Fitting a helical minibinder to ribulose-phosphate 3-epimerase

How can a pair of helices grip a surface made mostly of loops, where greasy side chains lie among histidines, acids and exposed backbone? This site on Ureaplasma ribulose-phosphate 3-epimerase poses the problem of covering nonpolar atoms without leaving their polar neighbours short of partners.

Target sequence: MNKQLVPSLLAFDKKQPYEQLKIFQKHHLQTIHYDVMDLAYVNNTAFETEHLEWLLKNNFLVHIHLMVINPLQKIKQYFKYKPTHISFHFEMNDYQTNLLIIDEIKKHSIFAGIAIHPHLSLNDYAFYLKEVDYITFMSVVPGKGGQLFLEESLLKLQELYDYKIKNNLTFKIEIDGGITLEIIKKINIPIDFFVSGSYLVRNIEKLDQIINAFNQLVN

Starting binder: MLKKLKKKYKKKYKELKEINGKMSEYKEKNGKDGEEYKELAKAYNKAEKDTKKAFRKLQKELAK

In silico complex, binder last:
């Protein structure tokens, strides 16, 4: 029950994701991973707010993953959609600004997290781990290359978990990138949220089978 | 200085993503065996190191 399979909205039908979302909801997959991308020039506010408003009205839980240059500015527009979790990339800000972002998220009763690119090592972000409620651990570089870096991600996940236990830390782990039942079988540490996009959407007709297998693997 | 370091980090990360995409495409069509895949993997490792270096330079400047 603590372990969740989390559909990624990015893989859904852009024009009308709501039929697909209702199918997932019927199967008790009620937490949705929502990606926000900002290359300083992307205007996606109209599309994002429509979907986020619908998710709120239909009792979905939302994890927002902010892939944006200025997270402090950007987070404020999402609070009204009452996400349960917001993670952001810390690399463009200093330590104190990142702590301010974490604190601002927590002040709105939202679980605050940092998101970790595959090129980062534990020492690059470890000093945030006592401040956050969770980590979005990216297990692929965006693109078609997810399988290439799975084994390296498994080693990095083990290092992160060992650090968590050694230091008595309480953050939850969300893994994002190329997640299938085959990948889940290879993960030997406790993961709290398994974000999966195209795998779930492509196999929506077999969702009961996937959920049952998932529950046997993680419970 | 900070603006230039941010731009460099973004540039290095973009280059890393492009090489990763090429590796994935090649592997999907041809597998992991062969000289071309080995050269892409070498380029990926260099791009990853460059991205880490740019990140650490940026973070050092931010810590001032």

The binder has 64 residues, so every higher residue number here belongs to the target. Each step mutates the parent sequence, meaning the best design so far. All structures and outcomes are computed, not measured, and real binding may differ.

Step 1. On the binder's first helix, Asn20 rests against target Val141, and on the second, Leu58 meets target Met92. What follows from mutating Asn20 to Asp and Leu58 to Asp?

Prediction: The pair is predicted to be very harmful, and no reliable bound structure emerges. Both mutations put a carboxylate beside a nonpolar side chain, where shedding water is probably costly. The parent sequence stays.

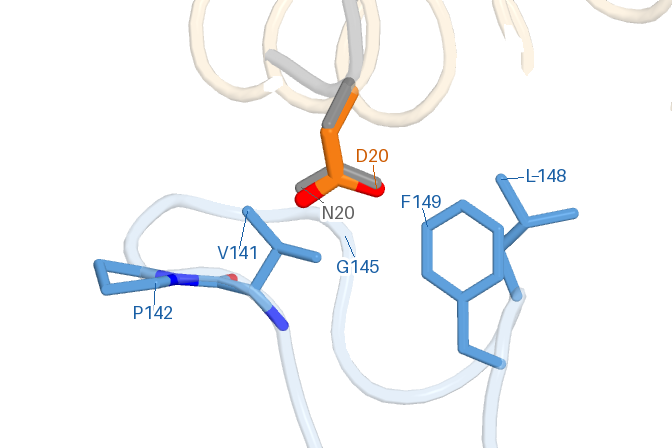
Asn20 to Asp, overlaid on the parent's pose near target Val141, Pro142 and Leu148, with the old side chain gray, the new one orange and target residues blue. Each close-up shows one of several predicted models, with close polar atoms joined by dashes; the text counts only contacts that most of the models share.

Step 2. Tyr13, in the first helix, hydrogen bonds to target His117 and lies against both it and His119. What does Tyr13 to Ile do?

Prediction: Predicted affinity is higher, and Ile13 is carried forward. It touches His117 without a hydrogen bond, while binder Tyr9 gains packing against His119. The smaller side chain may let the helix settle more comfortably beside the histidines.

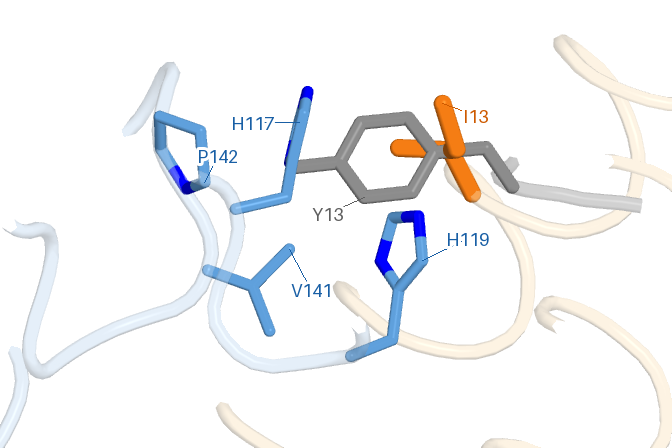
Tyr13 to Ile, with target His117, His119, Val141 and Pro142.

Step 3. Phe55, in the second helix, sits among target Phe90, Glu91, Leu120 and Asp124, while Leu58 now only grazes Glu91 and Met92. How do Phe55 to Ser and Leu58 to Trp fare?

Prediction: They are predicted to impair binding severely and are dropped. The binder has no dependable placement. Serine may leave the ring's space empty, or tryptophan may crowd its neighbours.

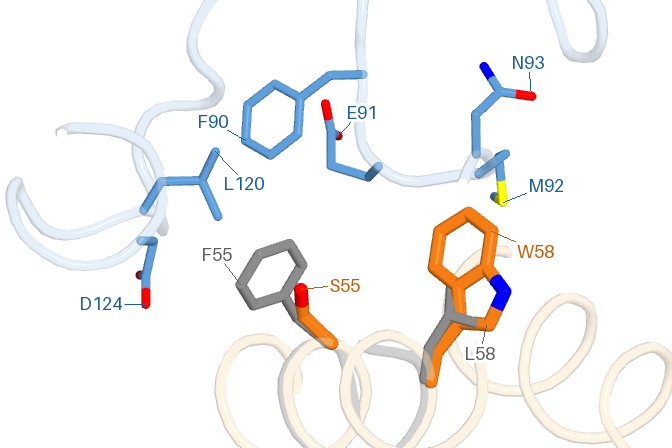
Phe55 to Ser and Leu58 to Trp, overlaid on the parent's pose near target Phe90, Met92 and Leu120.

Step 4. Leu16, in the first helix, contacts target Val141, and Leu58 still just reaches Glu91 and Met92. What about Leu16 to Gln with Leu58 to Phe?

Prediction: This is predicted to be helpful, and both mutations join the parent sequence. Gln16 stays against Val141, and Phe58 lies on Met92. Binder Glu48 gains contact with Pro118 and Gln59 hydrogen bonds to the Asn93 backbone, although Lys6, Ile13 and Phe55 each lose an interaction. Aromatic rings pair well with methionine, which may explain part of the gain.

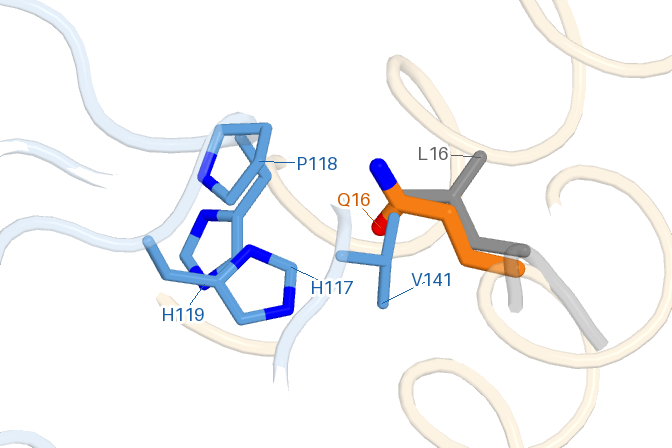
Leu16 to Gln, with target His117, Pro118, His119 and Val141.

Step 5. Lys52, in the second helix, leans on target His119 and hydrogen bonds to its backbone and to Ser121. What comes of Lys52 to Pro?

Prediction: Predicted affinity is far lower, with no convincing complex, so lysine stays. Proline cannot donate those hydrogen bonds and probably distorts the helix too.

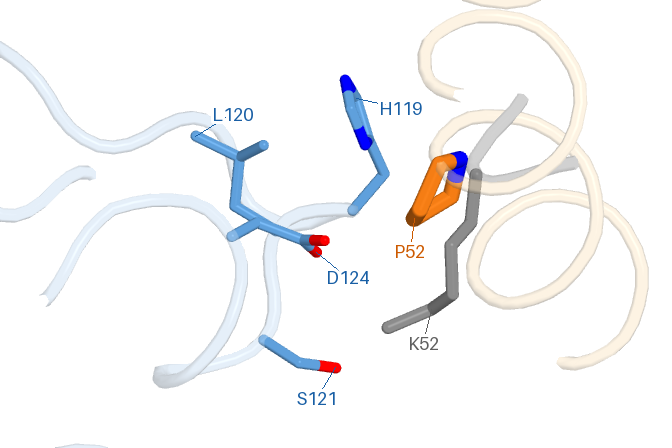
Lys52 to Pro, overlaid on the parent's pose near target His119, Ser121 and Asp124.

Step 6. Ser24, in the first helix, touches target Gln147 and Leu148 and hydrogen bonds to the latter's backbone. Ala41, in the second, has no consistent target contact. How do Ser24 to Thr and Ala41 to Val perform?

Prediction: The pair is predicted to be harmful and is set aside. Thr24 keeps serine's contacts and Val41 finds no partner, but binder Glu28 loses its salt bridge to target Arg202. Both new residues branch close to the backbone, which may strain the helices.

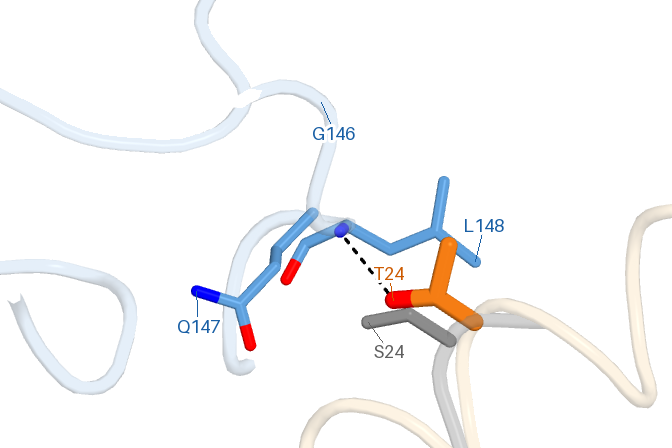
Ser24 to Thr, with target Gly146, Gln147 and Leu148.

Step 7. Asn45, in the second helix, brushes target Glu152, and Ser24 remains against Gln147 and Leu148. What if Ser24 to Thr comes with Asn45 to Lys?

Prediction: Predicted affinity is lower, and neither is kept. Lys45 forms a salt bridge with Glu152 and Thr24 preserves serine's contacts, but the bridge from Glu28 to Arg202 again disappears. The shared threonine is a plausible cause, though it is not tested alone.

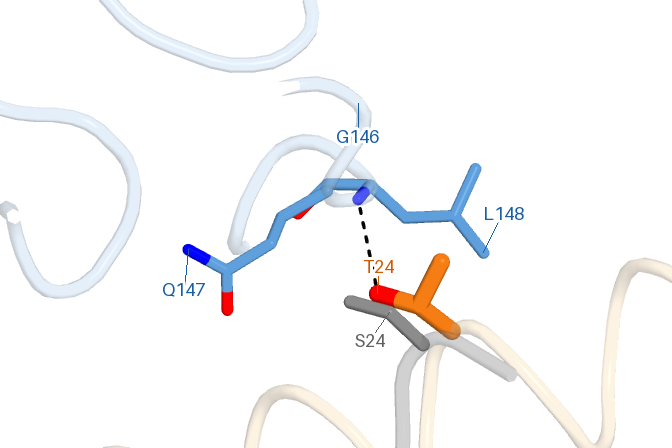
Ser24 to Thr, beside target Gly146, Gln147 and Leu148.

Step 8. Asn20 touches target Val141 and hydrogen bonds to Gln147, while Lys52 engages His119 and Ser121. What is the effect of Asn20 to Phe with Lys52 to His?

Prediction: Together they are predicted to improve binding, and both are adopted. Phe20 spreads across Val140, Val141, Gln147 and Leu150. His52 lies against His119 and hydrogen bonds to Asp124. Binder Tyr9 adds a hydrogen bond to Glu91, while Ser24 loses its packing. Covering the largely nonpolar patch probably helps, though His52 may share the credit.

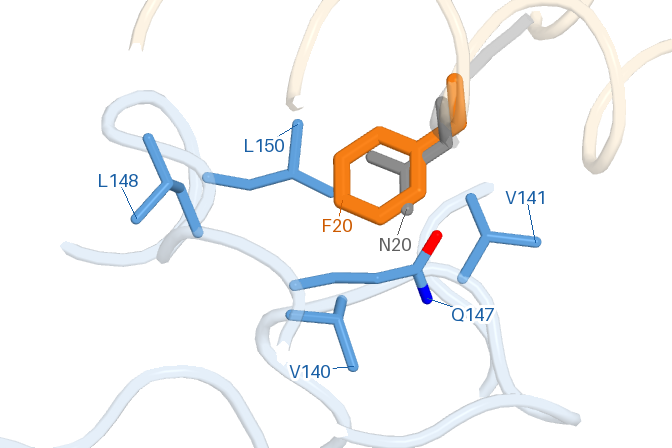
Asn20 to Phe, with target Val140, Val141, Gln147 and Leu150.

Step 9. With that ring covering target Val140, Val141, Gln147 and Leu150, what does Phe20 to Leu change?

Prediction: The mutation is predicted to impair binding, so phenylalanine remains. Leucine reaches the same residues, and Ser24 regains contact with Gln147, so the list of partners does not explain the loss. A broad, flat ring may simply fit this patch more closely.

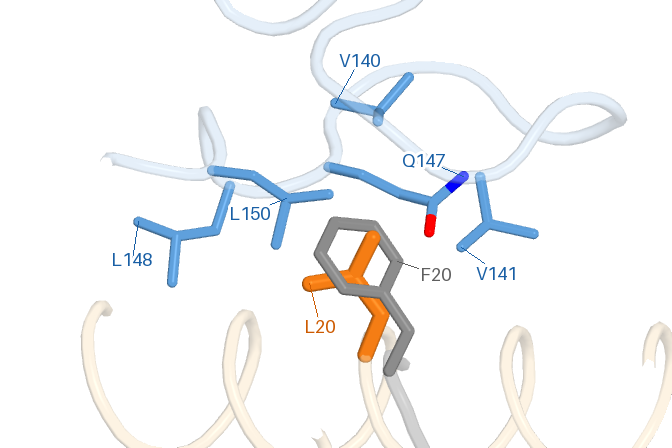
Phe20 to Leu, with target Val140, Val141, Gln147 and Leu150.

Step 10. In the first helix, Met23 skims target Leu150 and Ser24 hydrogen bonds to the Leu148 backbone. Where do Met23 to Arg and Ser24 to Thr lead?

Prediction: Predicted affinity is lower, and the parent sequence stands. Arg23 forms a salt bridge with Glu152, Thr24 hydrogen bonds to Gln147 and touches it and Leu148, and binder Glu48 is no longer close to the like charge of Glu152. These apparent gains do not account for the result, though losing the backbone hydrogen bond may matter.

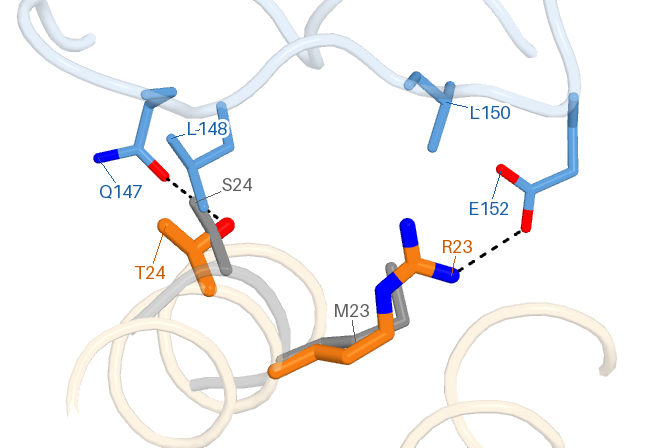
Met23 to Arg and Ser24 to Thr, with target Gln147, Leu148, Leu150 and Glu152.

Step 11. Gln16 rests on target Val141, and Glu28, late in the first helix, on Leu148. How does the binder respond to Gln16 to Glu and Glu28 to Asn?

Prediction: The combination is predicted to be very harmful and is discarded. Glu16 still meets Val141, but Asn28 has no lasting target contact. A charge beside valine, the lost contact with Leu148, or both could be responsible.

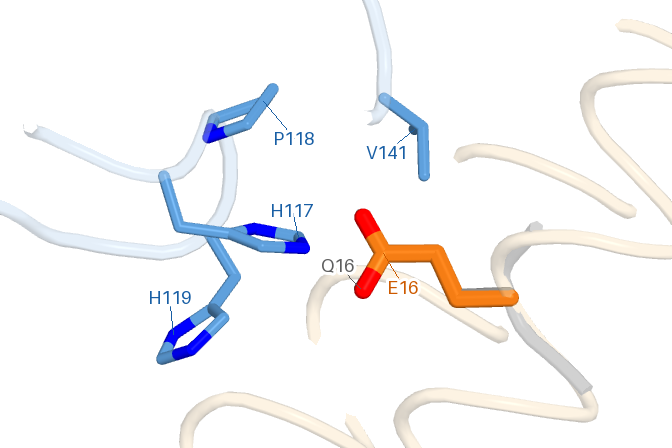
Gln16 to Glu, with target His117, Pro118, His119 and Val141.

Step 12. Lys27, in the first helix, also lies against target Leu148. What happens with Lys27 to His?

Prediction: It is predicted to be harmless but brings no clear gain, so lysine is retained. His27 keeps the Leu148 contact, Ser24 picks up Gln147, and binder Glu48 loses a salt bridge to Lys156. Either side chain seems able to cover the leucine.

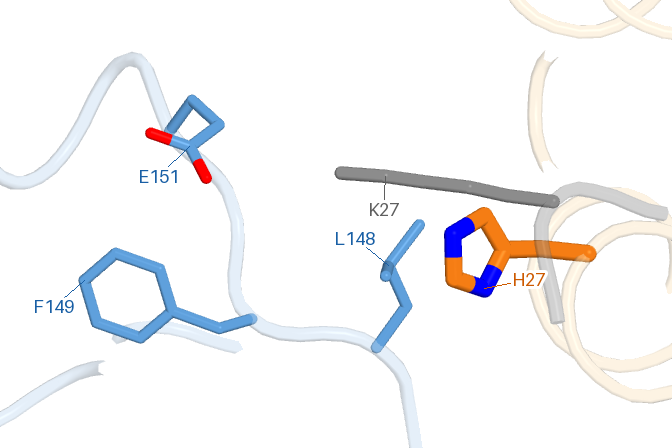
Lys27 to His, with target Leu148, Phe149 and Glu151.

Step 13. Lys6 and Phe58, one from each helix, both press on target Met92. What results from Lys6 to Leu and Phe58 to Val?

Prediction: Predicted affinity is much lower, and both are rejected. No trustworthy bound arrangement is found. Valine may be too short to reach Met92 and suits helices poorly, but the mutation at position 6 could also contribute.

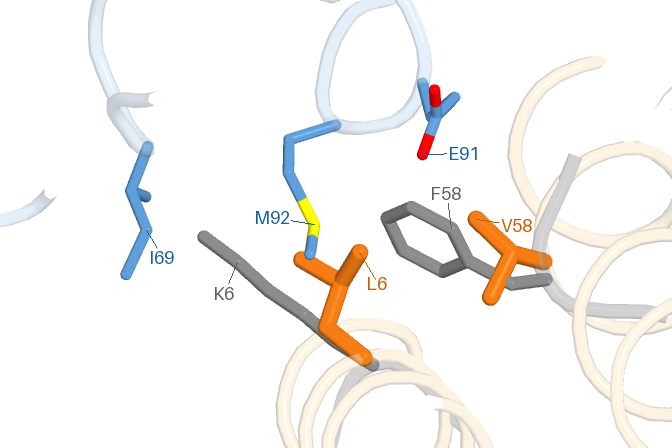
Lys6 to Leu and Phe58 to Val, overlaid on the parent's pose near target Ile69, Glu91 and Met92.

Step 14. Tyr9 hydrogen bonds to target Glu91 and His119 and touches both, along with Met92. Phe55 contacts Glu91, His119, Leu120 and Asp124. What do Tyr9 to Phe and Phe55 to Trp bring?

Prediction: They are predicted to impair binding greatly and are not kept. The binder's position becomes uncertain. Removing the hydroxyl eliminates the side chain's hydrogen bonds at position 9, and tryptophan may be too bulky at 55.

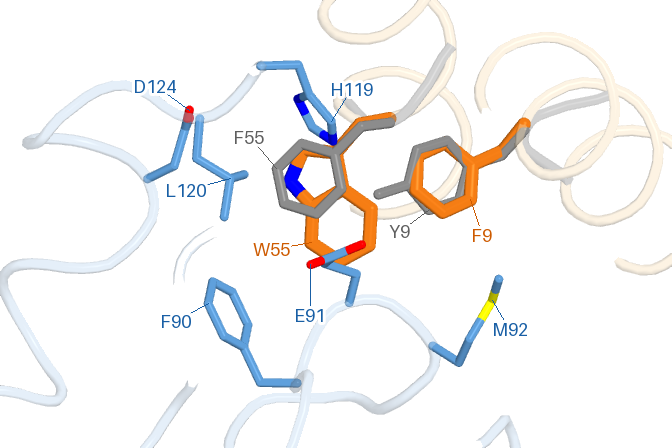
Tyr9 to Phe and Phe55 to Trp, overlaid on the parent's pose near target Glu91, Met92, His119 and Leu120.

Step 15. Glu28 touches target Leu148, and Phe55 sits between Glu91, His119, Leu120 and Asp124. How about Glu28 to Tyr with Phe55 to Met?

Prediction: This pair is predicted to be strongly harmful, leaving the parent sequence unchanged. No well-defined complex forms in the model. Flexible methionine may be a poor substitute for a rigid ring, although Tyr28 could be at fault too.

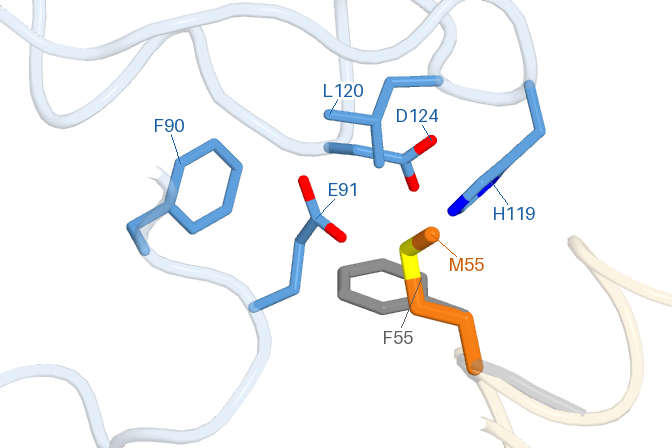
Phe55 to Met, overlaid on the parent's pose near target Glu91, His119, Leu120 and Asp124.

Step 16. Phe20 covers the patch around target Val141, and Phe58 lies on Met92. What follows from Phe20 to Leu with Phe58 to Leu?

Prediction: Predicted affinity is far lower, so both rings stay. The leucines keep the same partners, but binder Lys17 loses contact with Gly143, Glu48 its bridge to Lys156, and Gln59 its bond to the Asn93 backbone. The drop exceeds that for Phe20 to Leu alone, suggesting that Phe58 contributes in its own right.

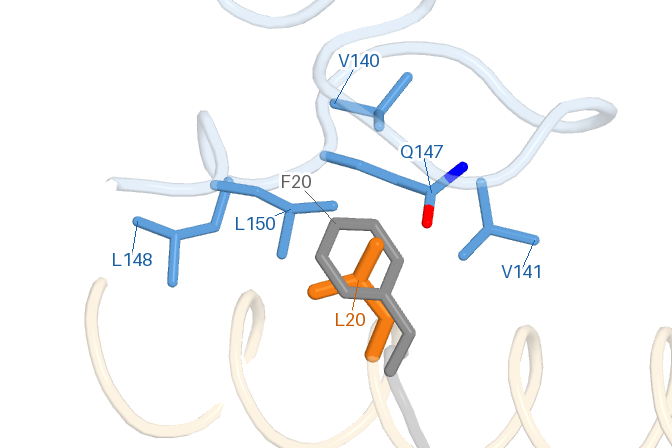
Phe20 to Leu, beside target Val140, Val141, Gln147 and Leu150.

The best design is the one from step 8, with predicted affinity far higher than at the start. It carries Tyr13 to Ile, Leu16 to Gln, Asn20 to Phe, Lys52 to His and Leu58 to Phe.

Final binder: MLKKLKKKYKKKIKEQKEIFGKMSEYKEKNGKDGEEYKELAKAYNKAEKDTHKAFRKFQKELAK

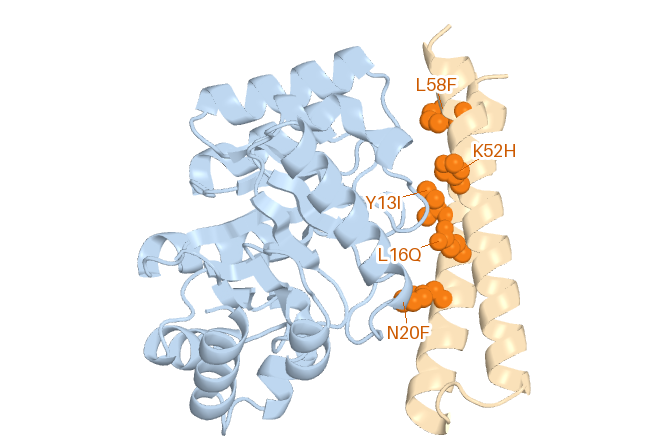
The final complex, with the target pale blue, the binder pale orange and side chains that differ from the start as orange spheres.

What does this target want from a binder? The predictions favor phenylalanine over leucine at binder position 20, across target Val140, Val141 and Leu150, and at 58, against Met92. Between these patches, they favor keeping Tyr9 hydrogen bonded to Glu91 and His119, and Phe55 beside Leu120, though that evidence comes from paired mutations. Isoleucine is preferred to tyrosine at 13. The favored design also has neutral Gln16 by Val141, His52 bonded to Asp124, and small Ser24 and longer Gln59 bonded to the target backbone.

The predictions argue against proline at 52 and, less directly, against acids at 16, 20 and 58, threonine at 24, and replacing Glu28. They also caution against relying on a new salt bridge to target Glu152, since both variants that gain one have lower predicted affinity.